Designing a minibinder against the ribonuclease P protein

The target was the protein component of ribonuclease P from Bacteroidota, part of the enzyme that trims the 5′ ends of precursor tRNAs. Its binding site combined helices, strands and loops, with a hydrophobic patch bordered by basic residues.

Target sequence: MKLNNKFSKKEHLKSHNDIQFLFAKGRSVNEPSIRVVYTKKEEKTGIYLNAGFAVPKKNIRLAVNRNLIRRRIKEAYRLNNHELKESLKENGQELNVMFIYTAKEIFTYKEVEEKIKVILKRLKALNEKDIK

Starting minibinder, 94 residues: SVEEKFEKLLDLMRAYAAGDQGAKKKAQTQFELTFNAVMKAGQTDRAEMLAVLFNAFIRAMDKKDPDKAQIAIDLVDALAAGQYVGFGPNGNNQ

Predicted structure:
């Protein structure tokens, strides 16, 4: 069977308890234009990686543009998370991740994808160090 | 409107994070007004997430954690705009 690139409802980061835990124990990754906060799950759920995506109105005033940016971040995440998921599976770990768009510019899909690739590689590296 | 109440809440949260100590009580009062308006609009999940985020904001401020305070502000902003996954504004963001 081929691996699928779907981002199902069970992979969404939306639980009130998970958000509370993200604030209690979460760590930030510094990346220009996209802030990332992540944490190991408090309790395992069988889903290795859950993600949420936020585009604040302060920087992107028009809803059509916020929806476009959110779709671009979500698509880039969906297509590029395989190595992180495999690392989590191999190490018996589960993560919650929140992506927050902090730029005023409307980046193209290619630009968003390059930033997301960097973030996902950094999350993999950081999480593997924490195992040690 | 609900939108106006969110904007006033965000202004007060930002003022408090910037050092205006008098804005704390005002933000707490405005949170209750905004929460009640969202509940009255039938948006129970949105109101509950607003409460989670506002409590996280207050705890971050109490612990003098400006990074998490700003994250909470940004997520309330996204919630108000309907851009947060799992939140539905009253039909307008879908």
């Amino acid at each position: 069977m081929k691996l699928n690139n779907k981002f199902s409802k069970k992979e969404h980061l939306k639980s009130h308890n998970d958000i509370q835990f993200l604030f209690a124990k979460g760590r930030s990754v510094n990346e220009p234009s996209i802030r990332v906060v992540y944490t190991k799950k408090e309790e395992k759920t069988g889903i290795y990686l859950n993600a949420g995506f936020a585009v604040p109105k302060k920087n992107i005033r028009l809803a059509v543009n916020r929806n476009l940016i959110r779709r671009r971040i979500k698509e880039a995440y969906r297509l590029n998370n395989h190595e992180l998921k495999e690392s989590l599976k191999e190490n018996g770990q589960e993560l919650n991740v929140m992506f927050i768009y902090t730029a005023k510019e409307i980046f193209t899909y290619k630009e968003v994808e390059e930033k997301i690739k960097v973030i996902l590689k950094r999350l993999k590296a950081l999480n593997e160090k924490d195992i040690k | 409107s609900v939108e106006e109440k969110f904007e006033k809440l965000l202004d007060l949260m930002r003022a408090y994070a910037a050092g205006d100590q008098g804005a704390k009580k005002k933000a707490q009062t405005q949170f209750e007004l905004t929460f009640n308006a969202v509940m009255k609009a039938g948006q129970t999940d949105r109101a509950e997430m607003l409460a989670v985020l506002f409590n996280a904001f207050i705890r971050a401020m109490d612990k003098k954690d400006p990074d998490k305070a700003q994250i909470a502000i940004d997520l309330v902003d996204a919630l108000a705009a309907g851009q947060y996954v799992g939140f539905g504004p009253n039909g307008n963001n879908q």

All structures and binding effects here are model predictions, and experiments might show something different.

The starting binder engaged the target mainly through helices 3 and 4. Helix 3 lay against target His16, Ile19, Gln20 and Phe23. Helix 4 ran from target Phe23 across the strand residues Arg35, Val37, Met98 and Ile100 to the loop bearing Pro56, Lys57 and Lys58, and the binder's C-terminal loop added further contacts. Each design was made from, and compared with, the best one so far, called the incumbent.

The double replacement L53Y/D67E greatly reduced predicted binding. In helix 3, binder Leu53 had rested against target Phe23, whereas the bulkier tyrosine met Ile19 instead. In helix 4, Asp67 had only grazed target Ser28 and Arg35, while the longer glutamate hydrogen-bonded to Ser28 and Asn30. Binder Val85 also gained contacts with target Leu13 and Gly52. Losing the fit between leucine and phenylalanine may have outweighed these gains, but neither replacement was tested alone.

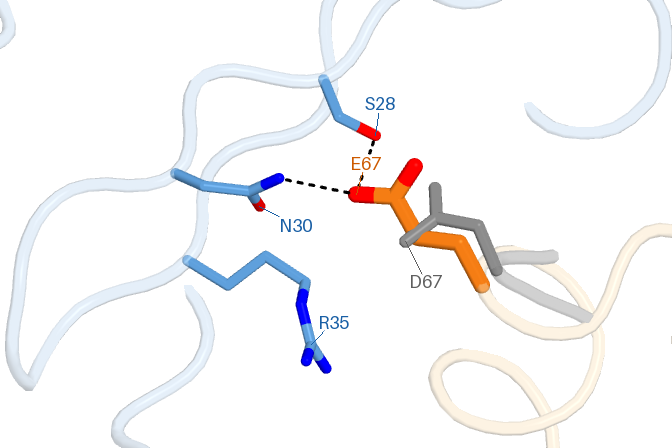
D67E beside target Ser28, Asn30 and Arg35, with the old side chain in gray, the new one in orange and target residues in blue. Throughout, dashed lines are the polar contacts of just the one model drawn; a bond that most other predictions lack is treated as absent in the text.

With D74E/Y84W, predicted binding was improved. Binder Asp74 in helix 4 had touched target Pro56 and Ile100; glutamate, one methylene longer, kept the Ile100 contact and formed a salt bridge with Arg35. In the binder's loop, Tyr84 had lain against target Met98, and the larger tryptophan covered Ile19 as well. Binder Gln83 gained a backbone hydrogen bond with target Val55. Either replacement could have supplied the benefit, and both were carried forward in the new incumbent.

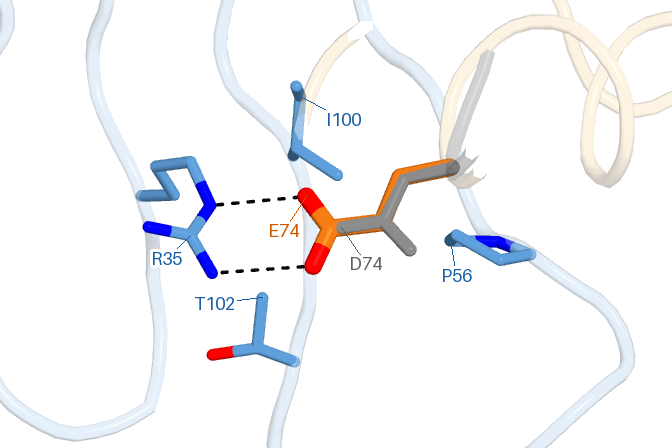
D74E with target Arg35, Pro56, Ile100 and Thr102.

A56F/Q94H ranked far lower than this incumbent. Binder Ala56 in helix 3 had touched target Phe23, as did the new phenylalanine, but binder Lys68 and Ala72 lost their contacts with that ring, and Val52 lost target Ile19. At the binder's C-terminus, Gln94 had brushed target His12 and Lys14, while histidine made no lasting contact. Crowding around Phe23 seemed the likelier cause, since a large side chain in place of alanine can push its neighbours away, although the two replacements were not separated.

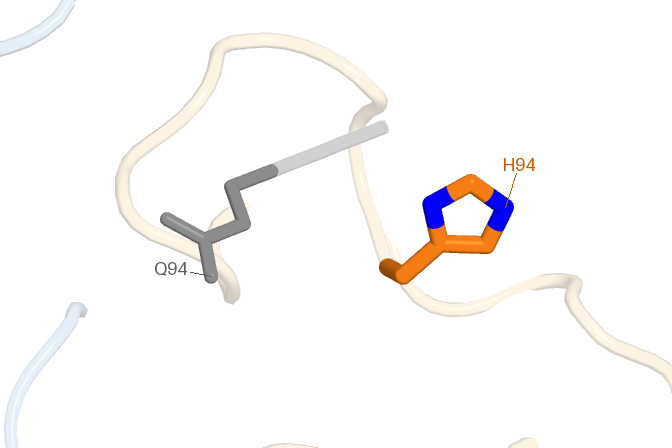
Q94H, with the old binder laid onto the new pose and no target residue close enough to draw.

G88S was predicted to be neutral, and the incumbent stayed. Neither glycine nor serine at this position in the binder's loop made a persistent contact with the target, so the added hydroxyl apparently had little to offer.

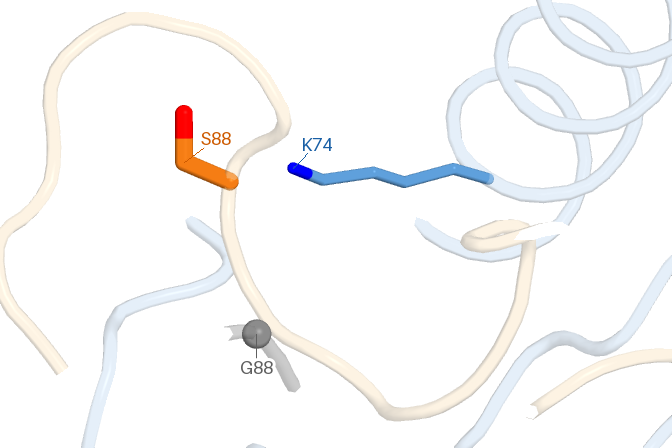
G88S with target Lys74, the old binder laid onto the new pose.

The modelled interaction got stronger with E48K, which joined the incumbent. Both glutamate and lysine at this helix 3 position leaned on target His16. The charge was reversed but the contact stayed the same, so the contacts did not explain the gain.

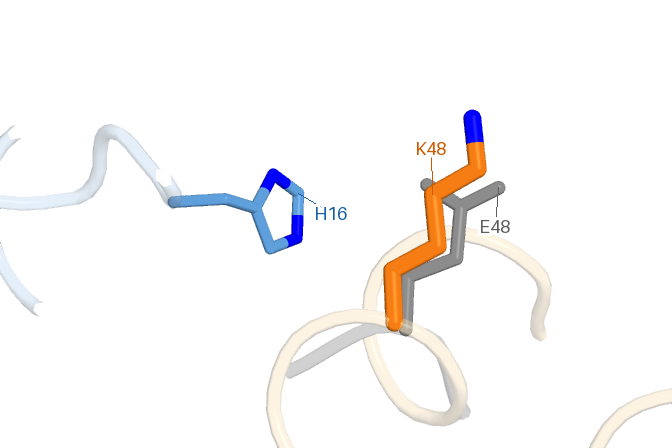
E48K beside target His16.

D77E was predicted to be strongly deleterious. Binder Asp77 in helix 4 had sat against target Pro56 and Lys57 and hydrogen-bonded to the backbone of Lys57 and Lys58. Glutamate touched Pro56 and Lys58 but lost those bonds. Since the charge was conserved, the result pointed to geometry: backbone groups have little freedom to follow a partner, and an extra methylene probably carried the carboxylate out of position.

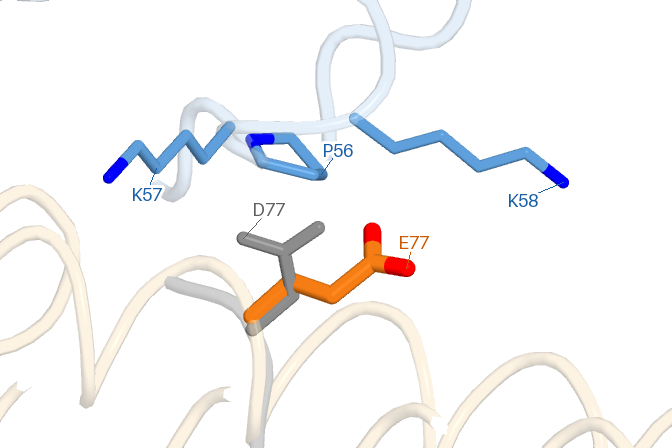
D77E with target Pro56, Lys57 and Lys58.

Q21E left predicted binding unchanged and was not kept. This position in binder helix 2 had no regular contact with the target as either glutamine or glutamate. Adding negative charge away from the interface brought no evident benefit, even against a basic protein.

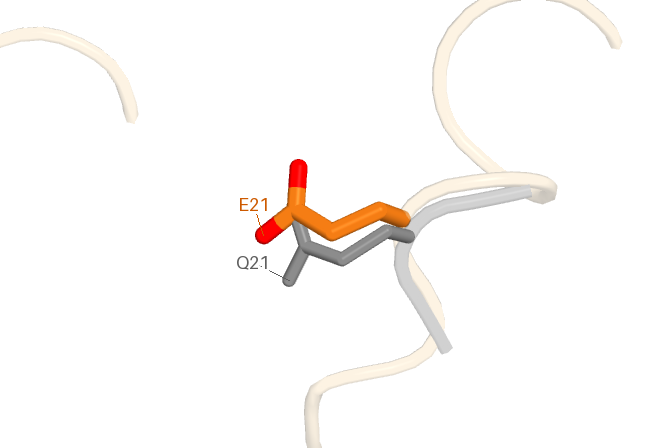
Q21E, with no target residue near enough to be drawn.

The design I71T/E74L ranked about level with the incumbent. In helix 4, binder Ile71 had contacted target Phe23, Arg35 and Val37; threonine kept Phe23, gave up Val37 and hydrogen-bonded to Arg35. Leucine at binder position 74 lost the salt bridge but lay against target Arg35, Pro56 and Ile100. Arg35 also gained a backbone hydrogen bond from binder Asp67 and a contact with Gln70. The new interactions may have balanced the lost ones, and neither replacement was retained.

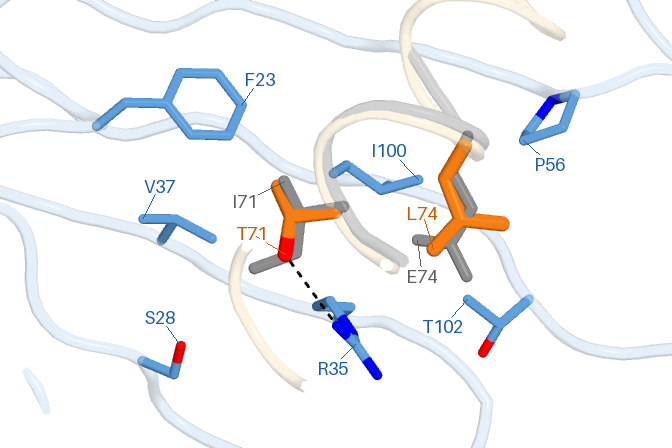
I71T/E74L among target Phe23, Ser28, Arg35, Val37, Pro56, Ile100 and Thr102.

Predicted binding was reduced by V52N. Binder Val52 in helix 3 had nestled against target Ile19 and Gln20. Asparagine kept Gln20 and hydrogen-bonded to the backbone of His16, but no longer touched Ile19. Target His16 also lost its contact with binder Lys48 and a backbone hydrogen bond from Asp45. The new polar bond apparently could not repay the lost hydrophobic contact and the disturbance nearby.

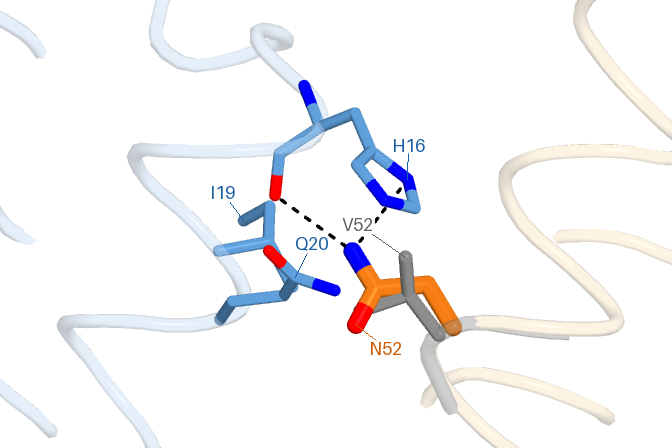
V52N with target His16, Ile19 and Gln20.

E74Q made no appreciable difference to predicted binding, so the binder kept Glu74. Glutamine exchanged the salt bridge with target Arg35 for a hydrogen bond, stayed against Ile100 and added Pro56. Like the earlier leucine, it suggested that this position did not require a negative charge.

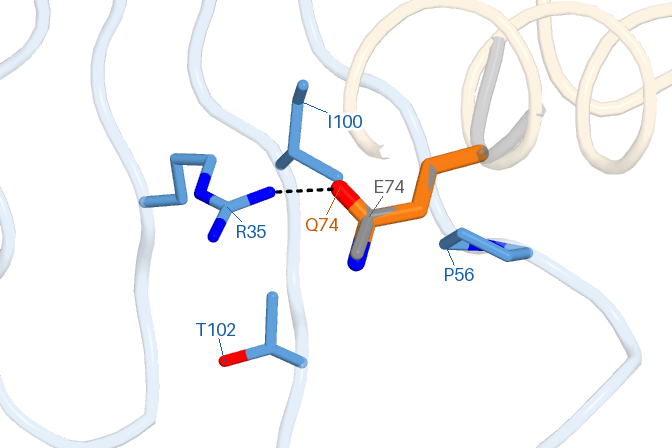
E74Q beside target Arg35, Pro56, Ile100 and Thr102.

With L53W/E74W, the modelled interaction became much weaker. Binder Trp53 reached target Ile19 in addition to Phe23, while Trp74 gave up the salt bridge and spread over target Arg35, Pro56, Ile100 and Thr102. Binder Asp67 gained a salt bridge with Arg35, and Lys68 a hydrogen bond to the backbone of target Ala24. However, binder Asp45, Val52 and Ile71 lost their respective interactions with target His16, Ile19 and Arg35. The large rings probably disturbed the surrounding fit. Neither could be blamed alone, though both designs with an aromatic residue at position 53 had fared badly.

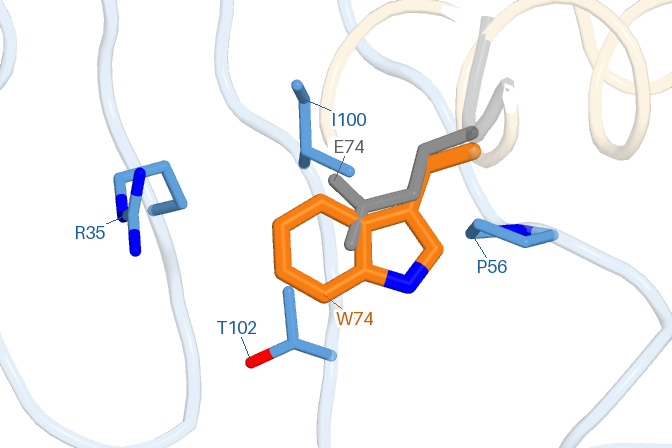
E74W with target Arg35, Pro56, Ile100 and Thr102.

On its own, I71T was predicted to be neutral and was not adopted. The smaller threonine still touched target Phe23 and Arg35 but lost Val37, while binder Val85 picked up target His12. The Val37 contact therefore appeared dispensable.

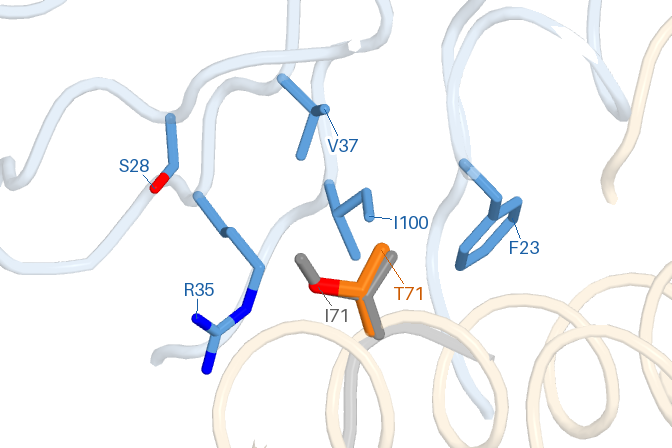
I71T among target Phe23, Ser28, Arg35, Val37 and Ile100.

W84R ranked higher and became the incumbent. In the binder's loop, Trp84 had covered target Ile19 and Met98, whereas arginine only skimmed Ser15, and the binder shifted on the target. Binder Asp45 now touched and hydrogen-bonded to target His12, and Lys68 bonded to the backbone of target Gly26. Binder Gln83 lost its contact with target Arg66 and its hydrogen bonds to Asn67 and Arg70. Because the arginine itself touched so little, the benefit plausibly came from the altered pose.

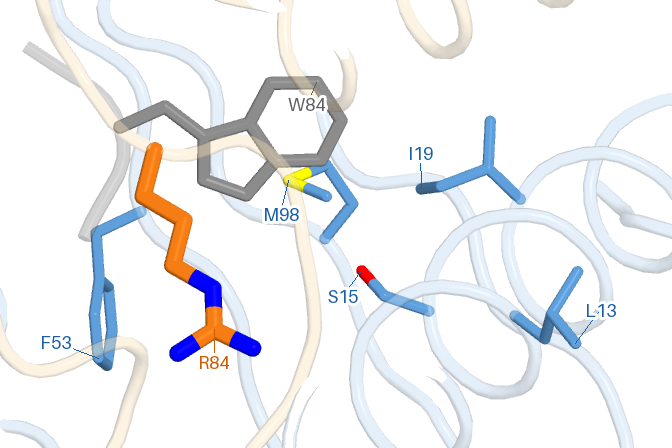
W84R with target Leu13, Ser15, Ile19, Phe53 and Met98.

Predicted binding was unchanged by M49T, and methionine stayed. Binder Met49 in helix 3 had lain across target His16 and Ile19, while the shorter threonine hydrogen-bonded to His16. Binder Val85 and Phe87 also lost touch with target Ile19, and Asp45 lost its hydrogen bond to target His12. The new bond may have compensated, but the contacts did not clearly explain why these losses cost so little.

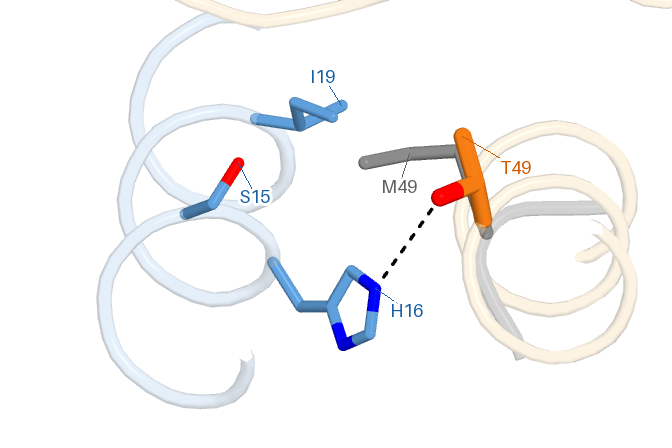
M49T beside target Ser15, His16 and Ile19.

D77W sharply reduced predicted binding. No reliable pose emerged, so the contacts of the tryptophan could not be described. Its bulky ring cannot accept hydrogen bonds as binder Asp77 had from the backbone of target Lys57 and Lys58. Together with D77E, this suggested that the target loop called for a short hydrogen-bond acceptor.

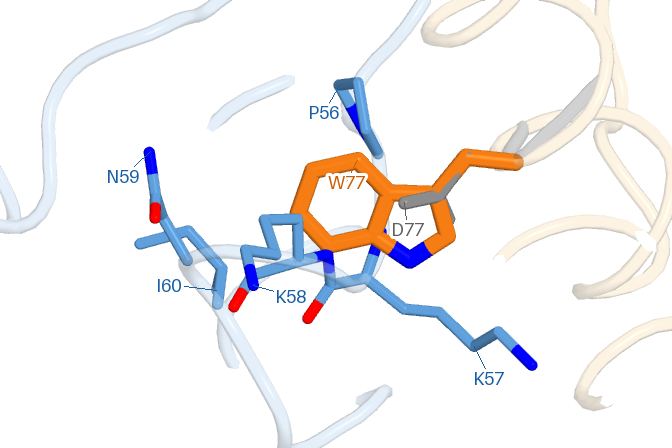
D77W laid onto the earlier design's pose, with target Pro56, Lys57, Lys58, Asn59 and Ile60.

G86E/G88S left the modelled interaction about as strong as before, and neither replacement was kept. Binder Gly86 had made only glancing contact with target Ser15, Ile19, Ala51, Gly52 and Met98, and glutamate did likewise, apart from Ile19. Binder Gly88 by now shared a backbone-to-backbone hydrogen bond with target Ala51, which serine preserved. Such a bond uses no side-chain atoms, which probably explained the tolerance. Binder Pro89 also gained a contact with target Ile47.

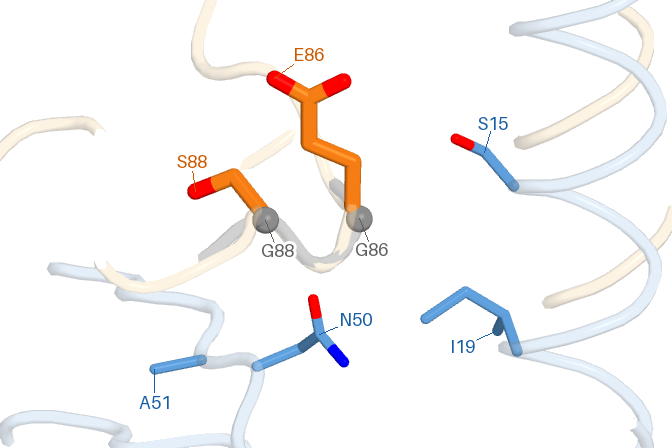
G86E/G88S with target Ser15, Ile19, Asn50 and Ala51.

The reversal K48E ranked about the same as the incumbent, which kept Lys48. Both side chains again rested on target His16. Lysine had been favored before W84R shifted the pose, so its advantage may have depended on that earlier setting, and no general charge preference could be inferred.

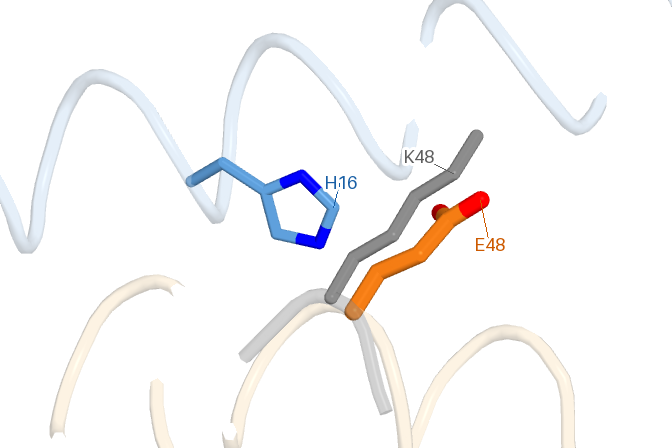
K48E beside target His16.

The best design overall was the one produced by W84R, carrying E48K/D74E/Y84R relative to the start. It ranked far higher than the starting binder, and its interface was predicted with confidence.

Final sequence: SVEEKFEKLLDLMRAYAAGDQGAKKKAQTQFELTFNAVMKAGQTDRAKMLAVLFNAFIRAMDKKDPDKAQIAIELVDALAAGQRVGFGPNGNNQ

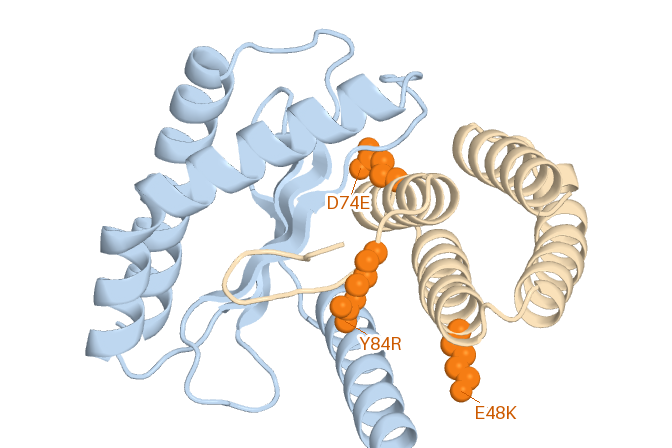
The whole final complex, with the target in pale blue, the binder in pale orange and side chains that differ from the start as orange spheres.

The predictions favored a binder that fitted closely around target Phe23 and Ile19. Binder Leu53, Ala56, Lys68, Ile71, Ala72 and Leu75 surrounded Phe23, while Met49, Val52, Val85 and Phe87 covered Ile19. Binder Leu75 and Phe87 also reached target Met98, though neither was varied. Small or aliphatic side chains seemed best at binder positions 52, 53 and 56. The clearest preference was for aspartate at binder position 77, bonded to the backbone of target Lys57 and Lys58.

Other binder positions allowed more choice. Position 74, facing target Arg35, accepted glutamate or glutamine, and leucine alongside Thr71. Positions 49 and 71 tolerated threonine, position 48 took either charge in the final setting, and arginine was favored over tryptophan at 84. The predictions argued against lengthening or enlarging Asp77, against polar asparagine at 52 and, on the evidence of paired replacements only, against aromatic rings at 53 and 56.